# Side-chain swaps in a minibinder against a FAS1-like dehydratase domain

An exposed β-strand poses a double problem for a binder: its backbone needs hydrogen-bond partners, while its side chains may call for very different kinds of chemistry. The site on this target, a FAS1-like dehydratase domain-containing protein from Betaproteobacteria, combined a strand of acidic, polar and aromatic residues with a largely nonpolar helical surface. This document describes computed structures and predicted effects on binding; none of them came from measurements.

Target sequence: MALDRSRIGYCLPAFTVTVEPAALAAFAEAIGDPDPACREIAPPTFMKVLEGQDNSSRRIMEALGADLKRILHAEQQFEYVAPIRAGMKVSVARCVADIYDRREGQLEFALIETTFADEEAGVLGRSRQLVLVRNPPRSDEA

Starting minibinder, 64 residues: MKRFVVRVRLVPDGDRVILTLEGFDPERDEWKVVHRKTLPLSALSLPNFEKVFPREAGRVIRWP

Predicted structure:
């Protein structure tokens, strides 16, 4: 298997990202928000921007033992219980929640769960990212 | 606050990828397709996905 199953439960050290009003305005403009300069609540997909900070996506994929050239994104989920707001200092904690395979190892999956929290508001939400690695069939053993 | 959940599923189709945006409807306990888009397979590379995806999906996925 290409993915390192012993990494189930592994977490990166948590990092903090400040939701800068200027970054929020730029993102809102890029997605066609009608009033981007006044955006107080981050649009739902901004969570993806936050989770990728601190070079964390490369770090967690390397921890899996994954070849970055062979990783495919299979699913991305965002779940909010409270909005992300301009000026928040958001704690970002990324963990490998599961690693599993299908088709006798031809498809390997890693589920990465990212928790977003604010000191005052508590947990804001979670993202779940499913990545996929495709392996050739084992022709001499199948 | 009502739970807000969205997901994006990526299904390869030859040398292309069908990106399906789904929102969860808590009253019906089911996922509903909101949008589909076809992208080249290269869009799934790590740097391209992280840069392009939140912007492209953000044009369609908005707060209710």
């Amino acid at each position: 298997m290409a993915l390192d199953r012993s990494r189930i439960g592994y977490c990166l050290p948590a990092f903090t990202v400040t939701v800068e009003p200027a970054a929020l305005a730029a993102f809102a403009e890029a997605i066609g928000d009608p009033d981007p300069a006044c955006r107080e609540i981050a649009p739902p997909t901004f969570m993806k921007v936050l989770e990728g900070q601190d070079n964390s996506s490369r770090r967690i994929m390397e921890a899996l033992g994954a070849d970055l050239k062979r990783i495919l994104h299979a699913e991305q989920q965002f779940e909010y219980v409270a909005p992300i707001r301009a000026g928040m200092k958001v704690s970002v904690a990324r963990c490998v929640a599961d690693i599993y395979d299908r088709r006798e190892g031809q498809l390997e999956f890693a589920l990465i769960e990212t928790t977003f929290a604010d000191e005052e508001a508590g947990v804001l939400g979670r993202s779940r990212q499913l990545v996929l690695v495709r392996n050739p069939p084992r022709s001499d053993e199948a | 606050m009502k739970r807000f959940v969205v997901r994006v599923r990526l299904v390869p189709d030859g040398d292309r990828v069908i990106l399906t945006l789904e929102g969860f409807d808590p009253e019906r306990d089911e996922w509903k397709v909101v949008h589909r888009k076809t992208l080249p397979l290269s869009a799934l590379s790590l740097p391209n996905f992280e840069k392009v995806f939140p912007r492209e999906a953000g044009r369609v996925i908005r707060w209710p």

The binder's first strand paired with the target's strand from Ala74 to Tyr80. Its helix lay against target residues including Phe27, Thr45 and Lys48, and its tail reached the target's Ile41 and Pro44. In each round, a script made one or two swaps in the parent, meaning the best design so far.

## Round 1: Arg7Leu and Phe49Gln

Scoring Arg7Leu with Phe49Gln suggested poorer binding to the target. On the binder's strand, Arg7 had formed a salt bridge with the target's Glu75 and rested against its Gln77; leucine kept only an uncharged contact with Glu75. On the binder's helix, Gln49 still met the target's His73 but lost the phenylalanine's contact with Lys48. Either loss could have mattered, and the parent stayed.

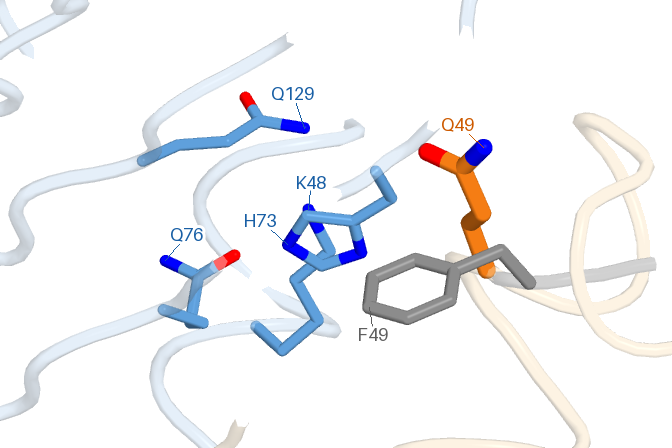
Phe49Gln, with the old side chain in gray, the new one in orange and the target's Lys48, His73, Gln76 and Gln129 in blue. Throughout, dashed lines are the polar contacts of just the one model drawn; the description keeps to bonds found in a majority of the models.

## Round 2: Val6Leu and Leu44Asp

I'd call Val6Leu with Leu44Asp about neutral for predicted binding. Leu6 kept the valine's backbone hydrogen bond and packing with the target's Phe78. In the loop before the binder's helix, Asp44 gave up the leucine's contact with the target's Leu72 and found no lasting partner. That contact may have been dispensable, unless the swaps offset each other. Neither was kept.

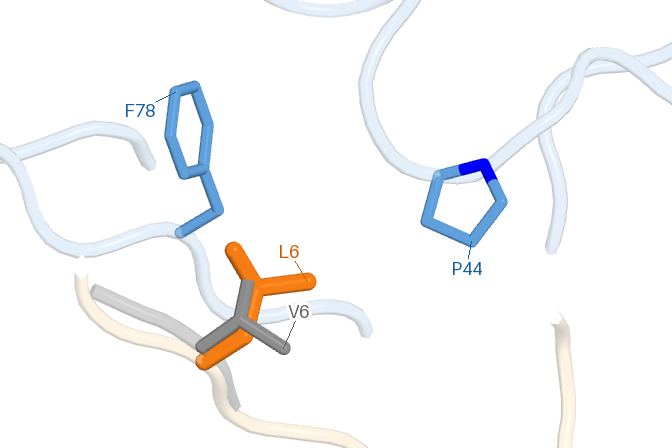
Val6Leu beside the target's Pro44 and Phe78.

## Round 3: Phe49Thr

Once Phe49Thr was in the sequence, predicted affinity was about the same. Threonine lost the ring's contact with the target's Lys48, but stayed against its His73 and added a hydrogen bond to it. The binder's Phe53 also reached His73. A large ring therefore seemed unnecessary at position 49, though the swap brought no gain and was dropped.

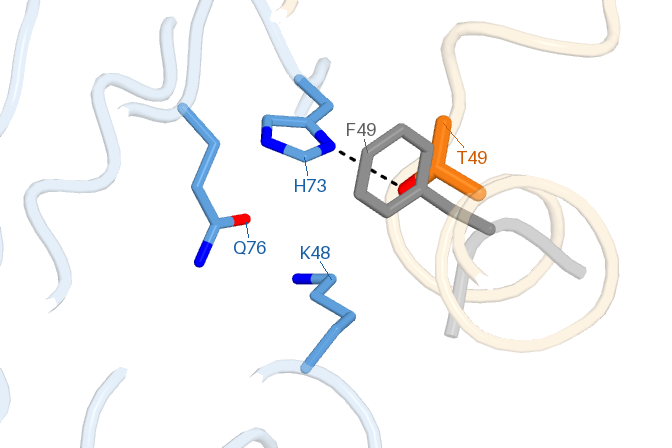
Phe49Thr with the target's Lys48, His73 and Gln76.

## Round 4: Trp63Arg

The calculation for Trp63Arg suggested poorer binding. In the binder's tail, Trp63 had nestled against the target's Ile41, Pro44 and Tyr80 and hydrogen-bonded to the backbone of Ala42. Arginine retained only Ile41. A new salt bridge from the binder's Arg62 to the target's Asp33 apparently could not make up for losing a broad, flat ring on this nonpolar patch. Tryptophan stayed.

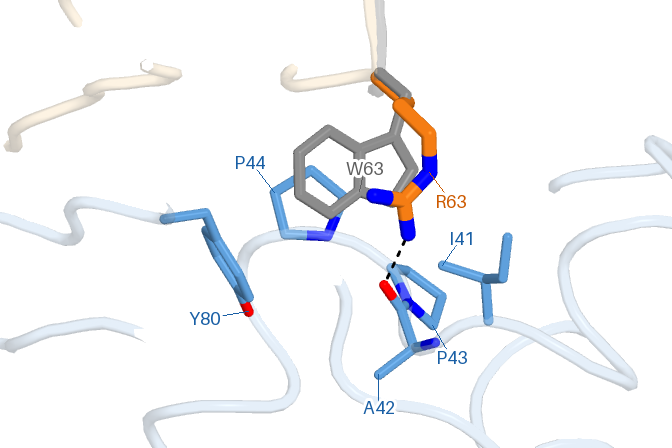
Trp63Arg among the target's Ile41, Ala42, Pro43, Pro44 and Tyr80.

## Round 5: Phe53Leu

I'd call Phe53Leu a winner for predicted binding, by a large margin. From the binder's helix, leucine kept the phenylalanine's contacts with the target's Gln76 and Phe78 and also reached its Lys48. That lysine gained a salt bridge with the binder's Glu50. A smaller, branched side chain plausibly fitted better between the target's helix and strand. This design became the parent.

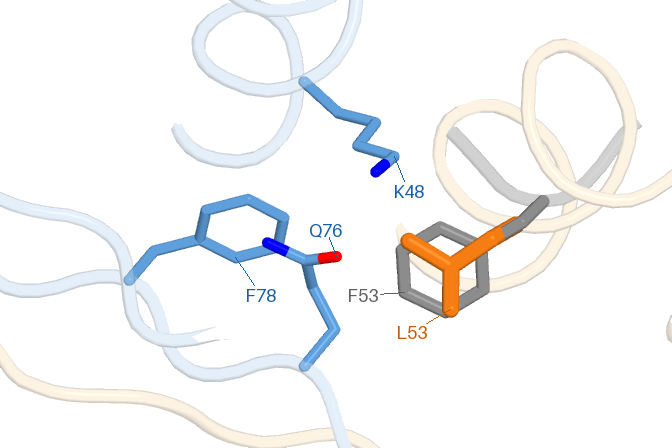
Phe53Leu with the target's Lys48, Gln76 and Phe78.

## Round 6: Val8Arg and Arg55Asn

With Val8Arg and Arg55Asn in the sequence, modelled affinity was much lower. Arg8 preserved the backbone pairing with the target's Gln76 and added another hydrogen bond to it, but the binder's Leu53 lost touch with that glutamine. On the binder's helix, Arg55 had leaned on the target's Ala30, whereas asparagine only grazed Ile31. Crowding near Gln76 or the shorter reach at position 55 could have been responsible. Both were discarded.

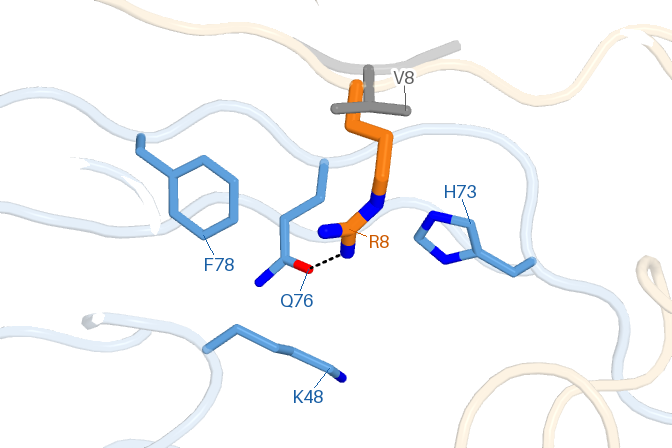
Val8Arg near the target's Lys48, His73, Gln76 and Phe78.

## Round 7: Phe49Ile

Scoring Phe49Ile suggested essentially unchanged binding. Like threonine, isoleucine held on to the target's His73 and let go of its Lys48. The binder's Leu53 also lost contact with Lys48, so packing against this lysine was probably not the whole explanation for round 5. The parent was retained.

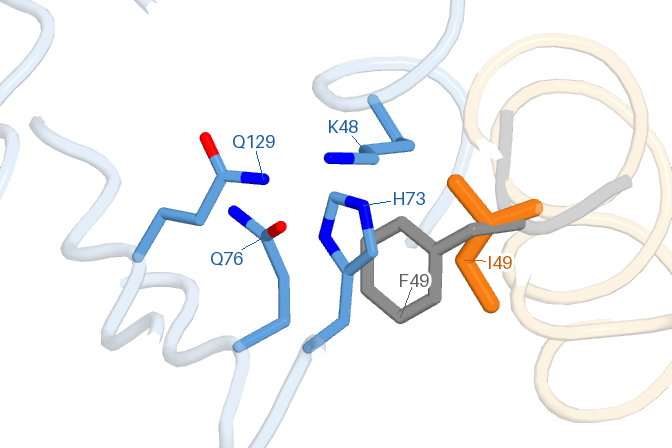
Phe49Ile with the target's Lys48, His73, Gln76 and Gln129.

## Round 8: Phe4Leu and Ile61Tyr

I'd call Phe4Leu with Ile61Tyr a heavy loser for predicted binding. On the binder's strand, Leu4 kept the contact with the target's Pro44 and the backbone hydrogen bond to Tyr80, but no longer packed against that tyrosine. In the tail, Tyr61 only brushed Pro44, where isoleucine had sat firmly. The binder's Pro54 also lost its backbone hydrogen bond to the target's Thr45. Fit around Pro44 seemed to depend on shape, though neither swap could be blamed individually. Both were dropped.

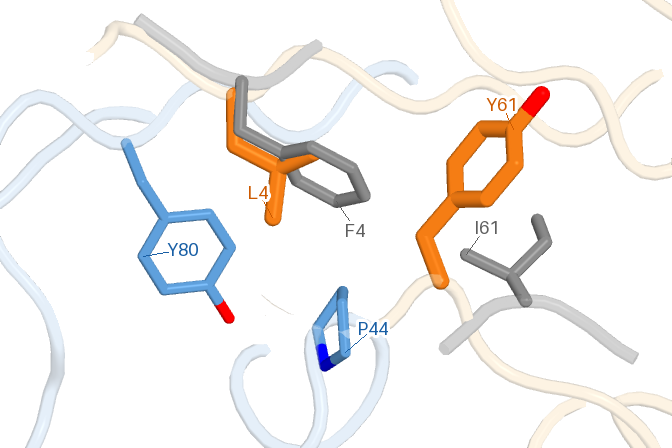
Phe4Leu and Ile61Tyr beside the target's Pro44 and Tyr80.

## Round 9: Arg7Ser and Leu53Val

Once Arg7Ser and Leu53Val were in place, computed affinity was lower. In this parent, Arg7 lay along the target's Glu75 and Gln77 without a salt bridge, and serine replaced that packing with a hydrogen bond to Glu75. Val53 made no persistent contact, presumably being too short to reach the target's Lys48, Gln76 and Phe78 as leucine had. Either shortening could have contributed, and the parent stayed.

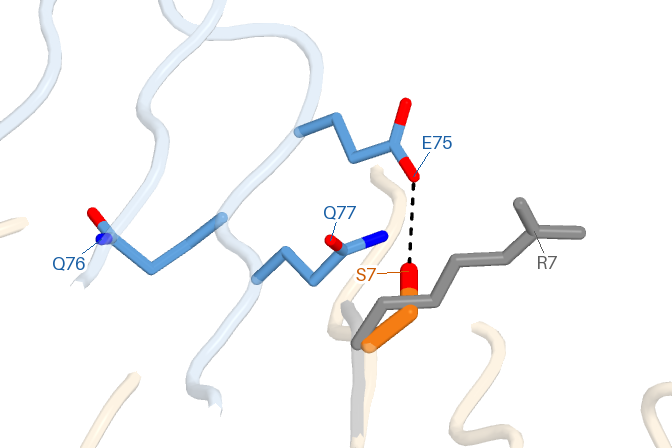
Arg7Ser beside the target's Glu75, Gln76 and Gln77.

## Round 10: Leu44Tyr and Ala57Glu

The model of Leu44Tyr with Ala57Glu pointed to much poorer binding. Tyr44 kept a backbone hydrogen bond to the target's His73 and added packing against Leu72 and His73. On the binder's helix, Glu57 skimmed the target's Thr45, as alanine had. Meanwhile, the binder's Leu53 lost the target's Gln76, and its Pro54 lost the hydrogen bond to Thr45. A bulkier, charged residue at 57 may have displaced the helix, but no variant isolated it. Neither swap was kept.

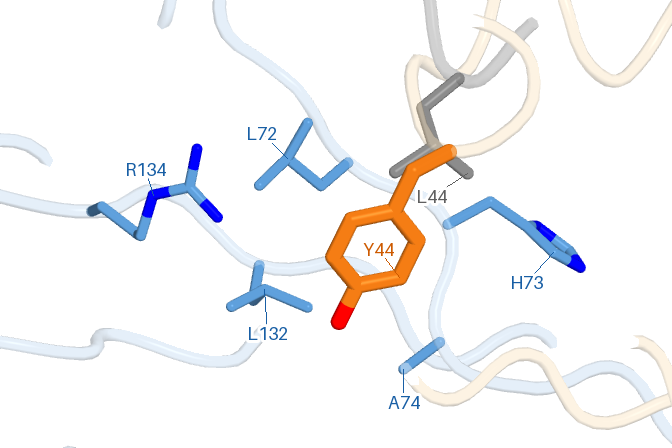
Leu44Tyr with the target's Leu72, His73, Ala74, Leu132 and Arg134.

## Round 11: Arg3Leu and Arg62His

I'd count Arg3Leu with Arg62His as a large loss in expected binding. Near the binder's N-terminus, Leu3 still touched the target's Glu79 but could not form the arginine's salt bridge. In the tail, His62 lost both the packing and the hydrogen bond that Arg62 had made with the target's Ile31, and merely grazed Pro44. Each swap removed a polar link, which plausibly explained the drop. Both arginines stayed.

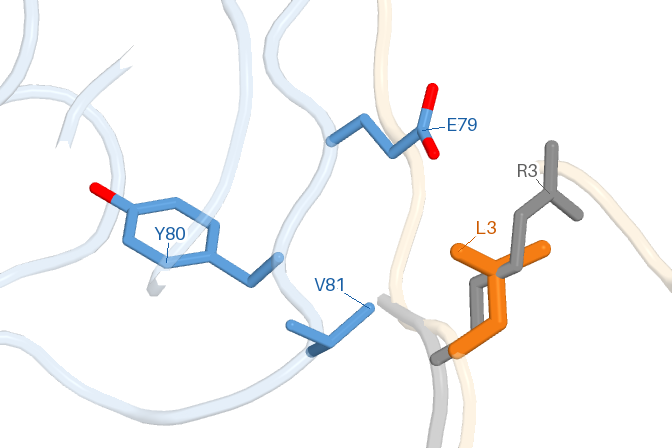
Arg3Leu beside the target's Glu79, Tyr80 and Val81.

## Round 12: Arg55Ala

With Arg55Ala alone, predicted affinity was much lower. Alanine lost the arginine's contact with the target's Ala30 and came only faintly against Phe27 and Ile31. The binder's neighboring Pro54 also stopped packing against the target's Thr45. Arg55 had shown no salt bridge, so its value may have lain in a long side chain covering nonpolar surface. That reading also fitted the asparagine in round 6. Arginine was retained.

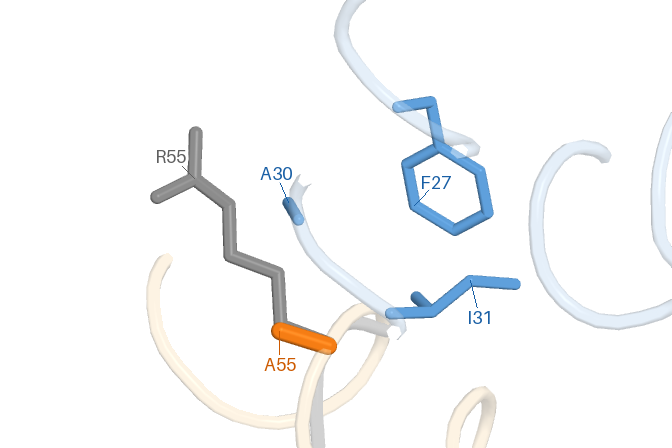
Arg55Ala facing the target's Phe27, Ala30 and Ile31.

## Round 13: Ser45Thr

Scoring Ser45Thr suggested poorer binding. Ser45, in the loop before the binder's helix, had no consistent target contact, and threonine made only glancing ones with the target's Ile71 and His73. Farther away, the binder's Arg55 lost the target's Ala30. The local contacts did not explain the result, and serine stayed.

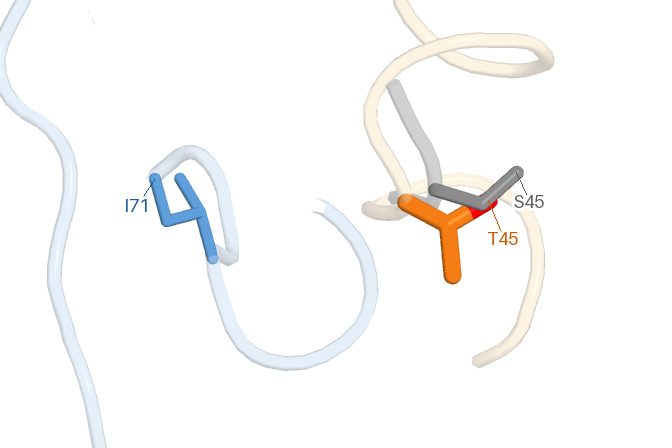
Ser45Thr near the target's Ile71.

## Round 14: Leu44Phe and Phe49Tyr

I'd call Leu44Phe with Phe49Tyr a winner for predicted binding. Tyr49 preserved the ring's contacts with the target's Lys48 and His73 and added a hydrogen bond to Gln76. Phe44 lost the leucine's backbone hydrogen bond to His73 and only brushed that residue. Elsewhere, the binder's Leu46 reached the target's Leu68, while its Leu53 left Lys48. The tyrosine hydroxyl was a plausible source of the gain, but it was never tested alone. Both swaps went into the new parent.

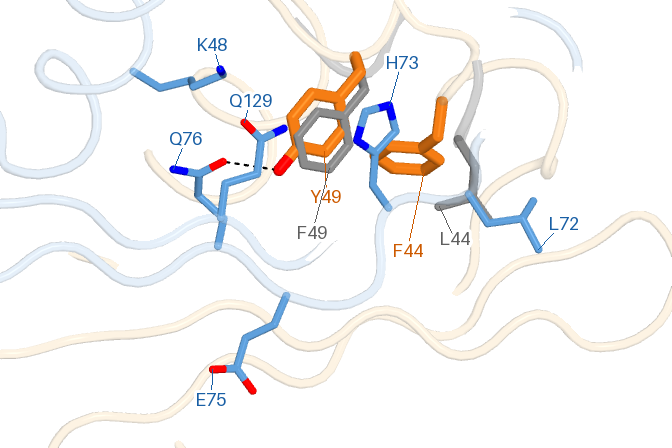
Phe49Tyr and Leu44Phe with the target's Lys48, Leu72, His73, Glu75, Gln76 and Gln129.

## Round 15: Met1Phe

Once Met1Phe was in the sequence, modelled affinity was about unchanged. At the binder's N-terminus, phenylalanine covered the same target residues as methionine: Tyr80, Val81, Ala82 and Pro83. This patch seemed to accept either large nonpolar side chain. Methionine was kept.

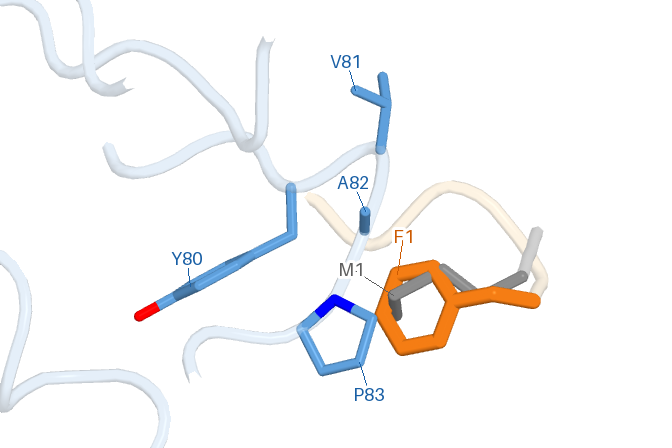
Met1Phe against the target's Tyr80, Val81, Ala82 and Pro83.

## Round 16: Pro54Trp

The calculation for Pro54Trp suggested much poorer binding. In the binder's helix, Pro54 had fitted among the target's Phe27, Thr45, Lys48 and Val49, with a backbone hydrogen bond to Thr45. Tryptophan kept only Lys48 and lay against Gln76 and Phe78 instead. The salt bridge from the binder's Glu50 to Lys48 also broke. The ring was probably too large for the proline's recess, and the swap was dropped.

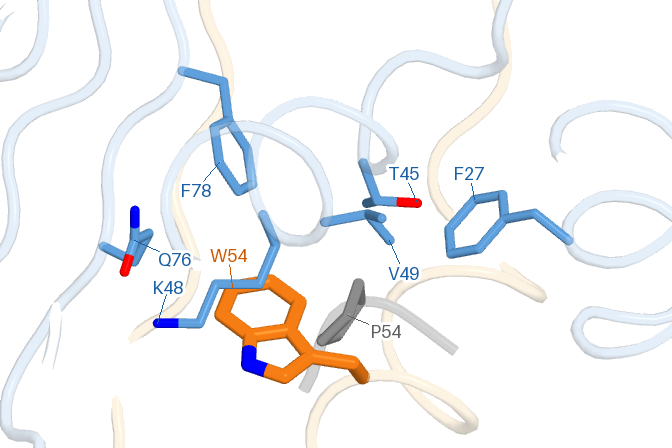
Pro54Trp among the target's Phe27, Thr45, Lys48, Val49, Gln76 and Phe78.

## Round 17: Leu10Phe and Gly58Met

I'd call Leu10Phe with Gly58Met a heavy loser for computed binding. On the binder's strand, Phe10 reproduced the leucine's contacts with the target's His73 and Ala74, including the backbone hydrogen bond. On the helix, Met58 pressed against the target's Phe27, Ile31 and Thr45, where glycine had only skimmed the latter two. Yet the binder's Glu50 lost its salt bridge and its Leu46 lost the target's Leu68. Methionine may have wedged the helix outward, although the phenylalanine could not be ruled out. The parent stayed.

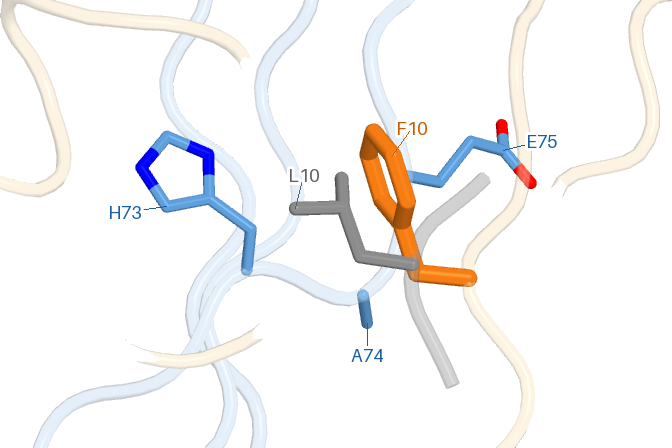
Leu10Phe beside the target's His73, Ala74 and Glu75.

## The final design

The best design was the one from round 14, carrying Leu44Phe, Phe49Tyr and Phe53Leu. It was predicted to bind far better than the starting design, and its interface was modelled with confidence.

Final sequence: MKRFVVRVRLVPDGDRVILTLEGFDPERDEWKVVHRKTLPLSAFSLPNYEKVLPREAGRVIRWP

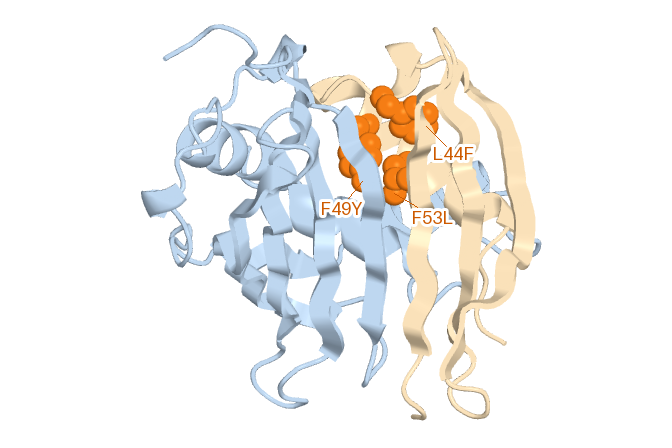
The whole final complex, with the target in pale blue, the binder in pale orange and the side chains that differ from the start as orange spheres.

## What this target wants from a binder

The predictions favored a paired strand backed by a closely fitted helix and tail. Binder positions 4, 6, 8 and 10 supplied backbone hydrogen bonds to the target's Tyr80, Phe78, Gln76 and Ala74, while Arg3 and Arg9 formed salt bridges with its Glu79 and Glu75. Phe4, Arg7, Ile61 and Arg62 also looked worth keeping, as did Arg3, although each was replaced only alongside another swap.

The clearest preferences came from single swaps in the binder. Position 53 favored leucine over phenylalanine against the target's Gln76 and Phe78, and valine seemed too short. Position 54 favored compact proline beside the target's Thr45, position 55 a long arginine over its Phe27 and Ala30, and position 63 tryptophan on its Ile41, Pro44 and Tyr80. Binder positions 1 and 49 were more tolerant, with the best predicted result at 49 coming from a tyrosine that reached the target's Gln76, together with Phe44.

The predictions argued against bulk at binder position 54, and less certainly at 8, 57 and 58. They also disfavored shortening Arg55, putting a charge in place of Trp63 and exchanging Ser45 for threonine. A new contact was no guarantee of better predicted binding, since several designs gained one locally while losing established contacts elsewhere.